Student: The site on 30S ribosomal protein S15 from Halobacteria mixes charged side chains with leucines and tyrosines. How can a minibinder cover the greasy parts while satisfying the charges?

Target: MEERVVELAEAGHSPSEIGVKLRDEGVNGTPVPDVSLATGKKVTEILEEHDAEPELPEDLRNLMERAVRLREHMDENPGDHQNKRALQNSEAKIRRLVDYYRGDELDETFTYSYDAAVDLLE

Starting binder: QHFSSPKEFNKYLRRQLLQFLDDNPTDANRRLLDRALAAMKRNDQARVRRIHEKLLAKMARAAAGLPPDDDDDDQ

Folding the sequences together gives this model.
């Protein structure tokens, strides 16, 4: 199990995505609905133990950081449509870079989400 | 010119395109980015260099205060 967690992180998946993928794919055909219960460790603890922290391309990481900051600012300032447009523009760039990096620096199945960005950038 | 490899040039060009699109969010400029990414992925460095030249022309036009040039479907 821990080996699969490391493989997914090295492919660029966030800890949250790893949990979902293990739930859906399983390990050796056995679904793993909760990695923490199965291993006694959080996914992040497993990654630290194996020195397998995720690596994102610099340009993608910068865009994801910007998108997270924009989202947090919008939570503090509801109704700010300029920040909403800026967030939409940043997300469009993120999707383009994710498509570009898939099969190379990112796993072929990598998908972007706000939750994935928060987890990867911590 | 200052780049030791196509990979480093492509990284620079991606950064420049993304930054230009921040200030100039037009469909033409989004398509320019898409064409650049596609050319980079297939290692078509001649086209990557032509896209860079087009970006420089767009930057010069913006710096002169001229309206955006939407004529950019040329391959």

Tutor: The starting design uses two helices to place leucines and charged residues against that surface. All structures and outcomes here are computational predictions, judged at the interface, rather than measurements.

Student: What do the binder mutations R30F and L33M do?

Tutor: This variant ranks better and becomes the parent sequence. In the second helix, Arg30 only grazes the target, whereas Phe30 lies against its Ala92, Lys93 and Arg96. Met33 keeps the contact with target Arg96 and adds Leu97. Lysine and arginine have long hydrocarbon stems, so covering them plausibly helps, though neither mutation can be credited alone.

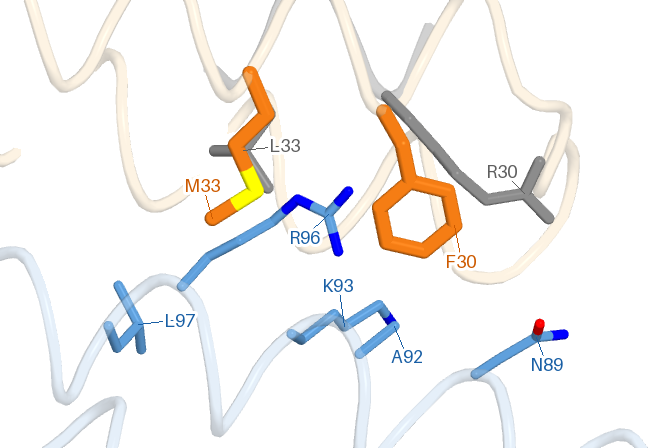
R30F and L33M beside target Ala92, Lys93, Arg96 and Leu97, with old side chains gray, new ones orange and target residues blue. Only one of the repeated predictions is pictured each time, with dashes for its possible hydrogen bonds; a bond that most other predictions lack is treated as absent in the text.

Student: And R14K with F30W?

Tutor: The ranking is about the same, so the parent stays. Trp30 keeps the ring's contacts and adds target Asn89. In the first helix, Lys14 still touches target Tyr100 but loses arginine's hydrogen bond to it and the salt bridge to Asp59. A gain may offset a loss, or both may matter little.

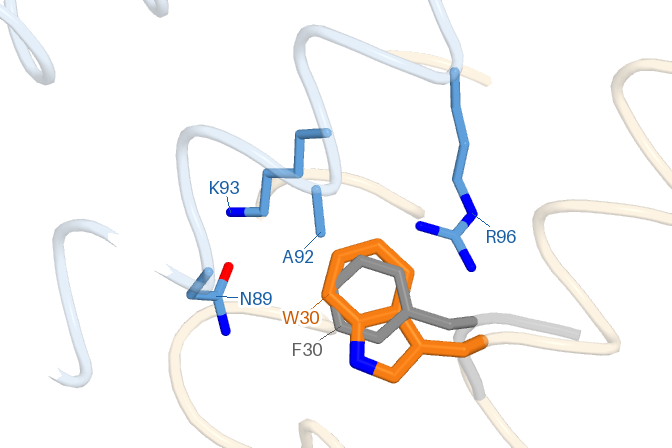
F30W beside target Asn89, Ala92, Lys93 and Arg96.

Student: How about P25H and D34W?

Tutor: That variant ranks far worse, with no reliable docking predicted. In the parent, the loop residue Pro25 rests on target Asn89, and Asp34 forms a salt bridge with target Arg96. Tryptophan cannot supply that charge, but replacing the rigid proline could also hurt.

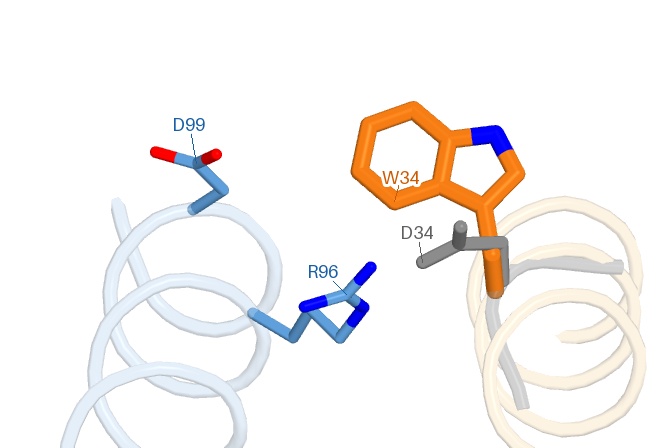
D34W, overlaid on the parent's pose, near target Arg96 and Asp99.

Student: What happens with R15Y and M40W?

Tutor: The result is expected to be a weaker binder. Unlike Arg15, Tyr15 engages the target, hydrogen bonding to Glu58 and the Asp59 backbone. Trp40 touches target Tyr100 as methionine does, but binder Arg14 loses its hold on that tyrosine. The new rings may disturb an existing arrangement.

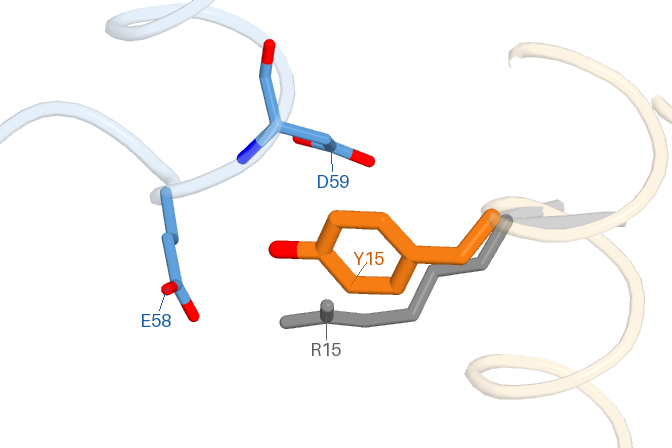
R15Y beside target Glu58 and Asp59.

Student: What about D22G and D34N?

Tutor: Together they rank far worse, and the binder's placement becomes uncertain. The parent's Asp22 pairs with target Arg66 and Lys93, and its Asp34 with Arg96. Removing both charges probably costs those salt bridges, and glycine may also loosen the first helix.

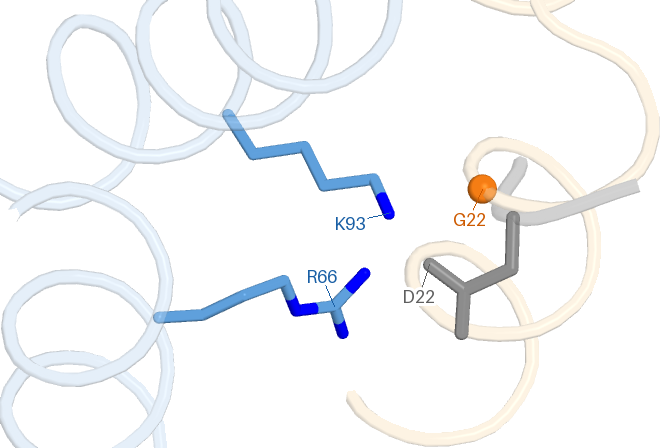
D22G, overlaid on the parent's pose, near target Arg66 and Lys93.

Student: And Q19E with L32F?

Tutor: The ranking is essentially unchanged, and the parent is kept. Neither position, one in each helix, touches the target consistently before or after.

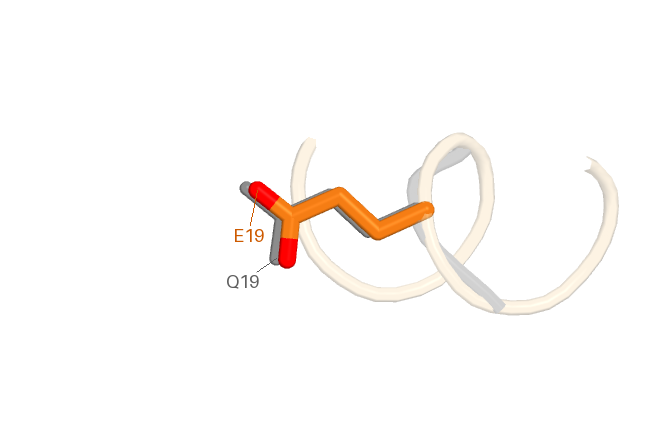
Q19E, with no target residue close enough to draw.

Student: How do M33I and D34S fare?

Tutor: They rank worse. Branched Ile33 only brushes target Arg96, where methionine lies against both Arg96 and Leu97. Ser34 offers Arg96 a hydrogen bond in place of a salt bridge. Lost reach, lost charge or both could be responsible.

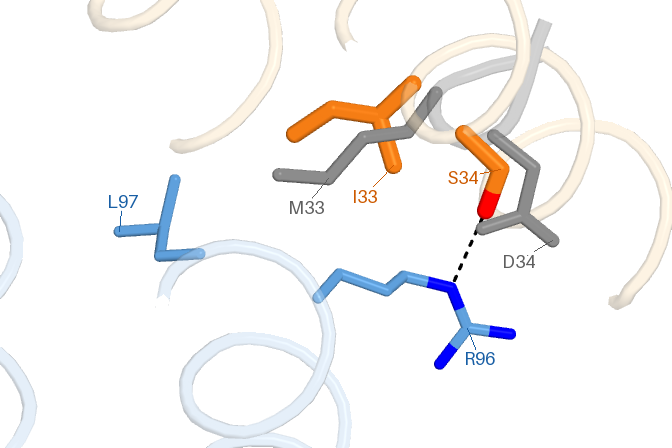
M33I and D34S beside target Arg96 and Leu97.

Student: What of L18Q and L37N?

Tutor: This is expected to be a far weaker binder, with no dependable pose. The parent's Leu18, in the first helix, contacts target Asp59, Leu63 and Lys93, while its Leu37, in the second, contacts Arg96 and Tyr100. Polar amides likely suit these enclosed positions poorly, since burying them sacrifices hydrogen bonds to water.

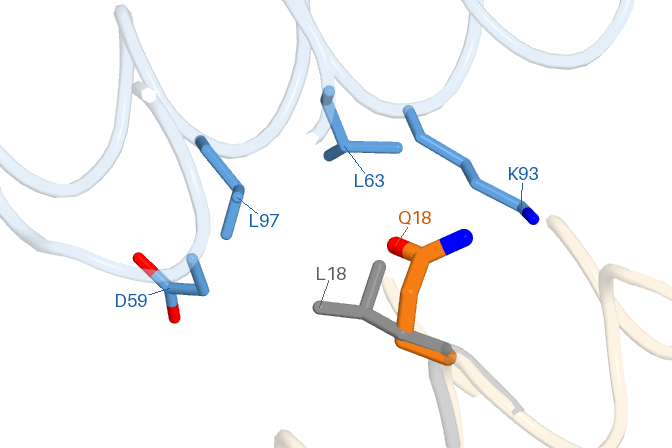
L18Q, overlaid on the parent's pose, near target Asp59, Leu63, Lys93 and Leu97.

Student: And L18F with D34Q?

Tutor: The variant ranks far worse and yields no trustworthy complex. Phenylalanine is nonpolar but may be too bulky for leucine's place beside target Leu63. Gln34 also removes the charge facing target Arg96, so the cause is ambiguous.

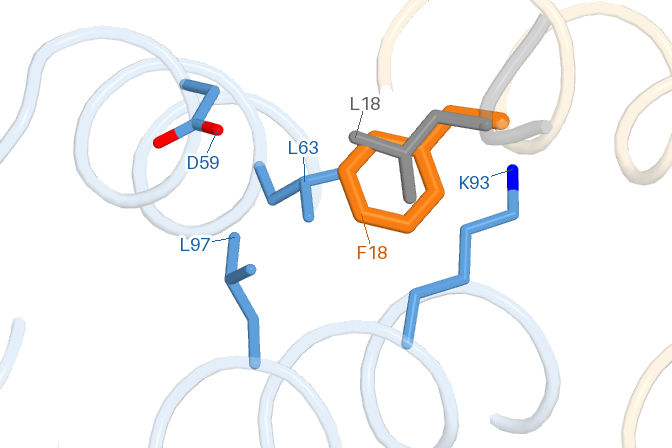
L18F near target Asp59, Leu63, Lys93 and Leu97.

Student: What do R15F and F30Q give?

Tutor: A variant that ranks worse. Phe15 gains contact with target Glu58 and Asp59, but Gln30 hardly reaches Arg96 and gives up the ring's contacts with Ala92 and Lys93. That fits a useful role for the ring at 30, although both aromatic replacements at 15 also appear in poorer variants.

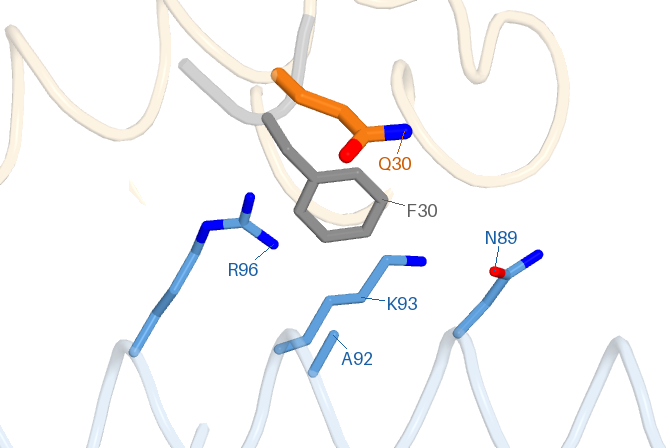
F30Q beside target Asn89, Ala92, Lys93 and Arg96.

Student: How about L21E and L37P?

Tutor: A far weaker binder is expected, and its position is unresolved. The parent's Leu21, in the first helix, only skims target Lys93. Proline at 37 removes the leucine facing target Arg96 and Tyr100 and could kink the second helix, though Glu21 may contribute too.

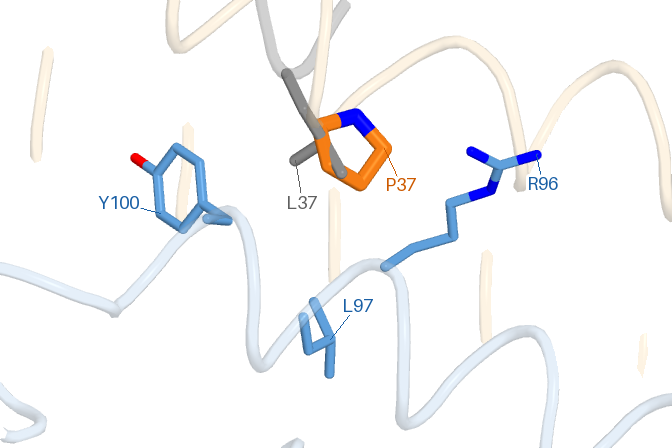
L37P near target Arg96, Leu97 and Tyr100.

Student: And L13F with D71S?

Tutor: This variant ranks better and becomes the new parent sequence. Position 13 in the first helix and position 71 in the tail have no stable target contact before or after, and binder Leu18 loses its contact with target Asp59. The contacts do not explain the improvement.

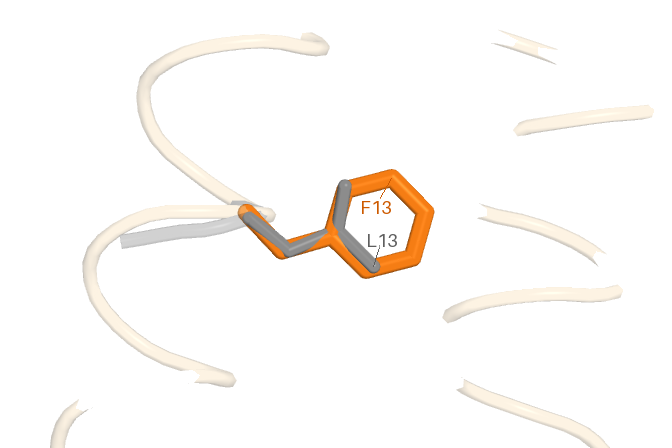
L13F, with no target residue close enough to draw.

Student: What happens with F30I and L37K?

Tutor: Against the new parent they rank far worse, with no convincing pose. Isoleucine lacks the flat face that Phe30 presents to target Ala92, Lys93 and Arg96. Lys37 would put a positive charge near that same arginine, which may repel it.

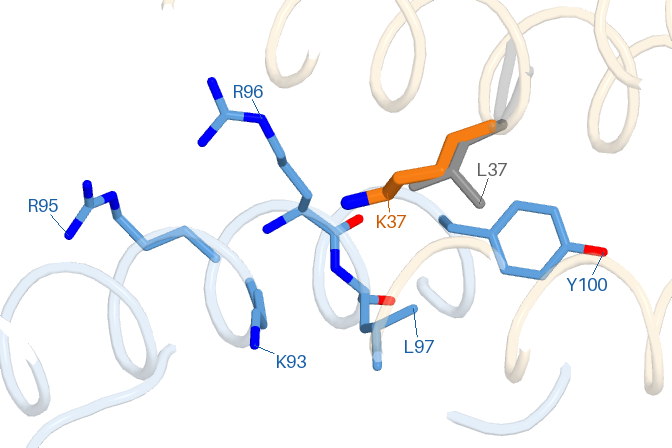
L37K, overlaid on the parent's pose, near target Lys93, Arg96, Leu97 and Tyr100.

Student: And L18Y with L37R?

Tutor: The pair is expected to make a far weaker binder, again without a reliable placement. Tyr18 may crowd target Leu63 and Lys93, while Arg37 brings positive charge toward Arg96. Either could spoil the fit the leucines provide.

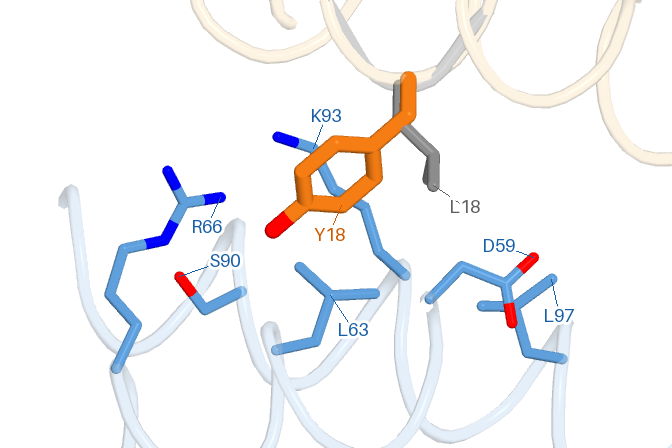
L18Y, overlaid on the parent's pose, near target Leu63, Arg66, Lys93 and Leu97.

Student: What about R14L and D34Y?

Tutor: That variant ranks worse. Leu14 touches target Leu97 but abandons Asp59 and Tyr100, and Tyr34 makes only glancing contact with target Arg96. Two salt bridges disappear, and the new nonpolar contact apparently does not compensate.

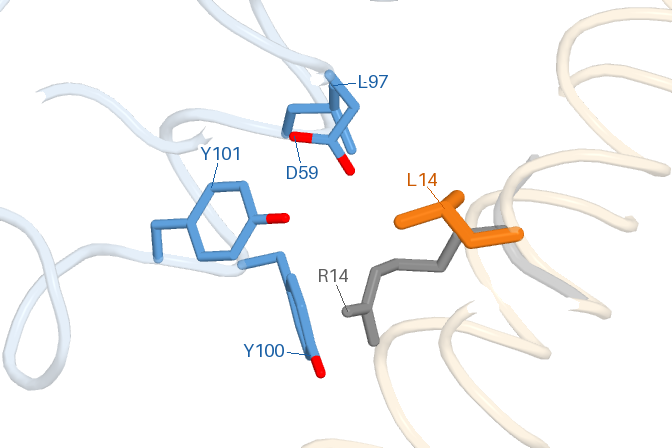
R14L beside target Asp59, Leu97, Tyr100 and Tyr101.

Student: How do F30Y and K41E fare?

Tutor: They rank about level with the parent, which stays. Tyr30 preserves the ring's contacts and adds a hydrogen bond to the backbone of target Asn89. In the second helix, Glu41 still touches target Tyr100 but loses lysine's hydrogen bonds to the backbone of Asp99, Tyr100 and Arg102. The effects may cancel.

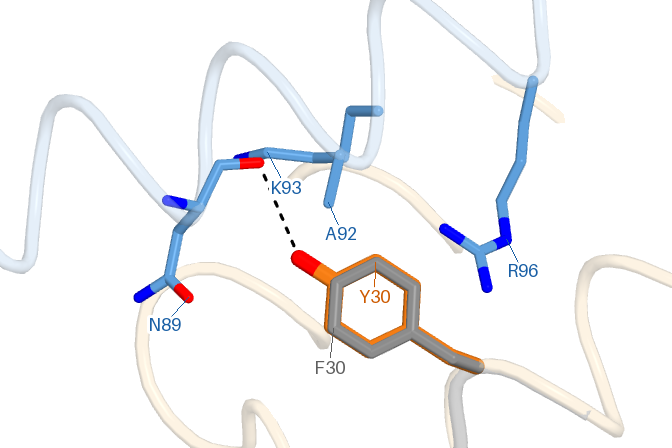
F30Y near target Asn89, Ala92, Lys93 and Arg96, with the parent overlaid on the variant's pose.

Student: Which design is best overall?

Tutor: The one carrying R30F, L33M, L13F and D71S. It ranks far better than the start, and its interface is predicted with confidence.

Final binder: QHFSSPKEFNKYFRRQLLQFLDDNPTDANFRLMDRALAAMKRNDQARVRRIHEKLLAKMARAAAGLPPDDSDDDQ

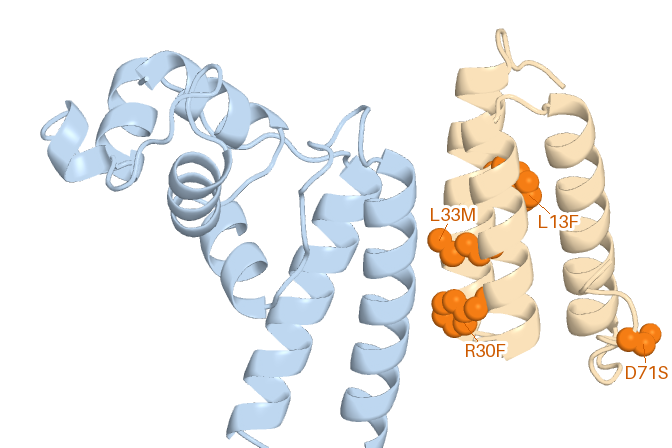
The final complex, with the target pale blue, the binder pale orange and side chains that differ from the start as orange spheres.

Student: So what does this target want from a binder?

Tutor: The predictions favor nonpolar side chains against the target's Leu63, Lys93, Arg96, Leu97 and Tyr100, with charged partners alongside. On the binder, that means leucines at 18 and 37, an aromatic ring at 30 and methionine at 33. Asp22 and Asp34 meet the target's Arg66, Lys93 and Arg96. Binder Arg14, Met40 and Lys41 surround target Tyr100, though variants with Lys14 or Glu41 hold their rank.

The predictions disfavor removing those aspartates, putting polar or aromatic residues at 18, and placing polar residues, positive charge or proline at 37. Extra contacts from rings at 15 bring no evident benefit. Because every variant changes two residues, each of these preferences remains an inference.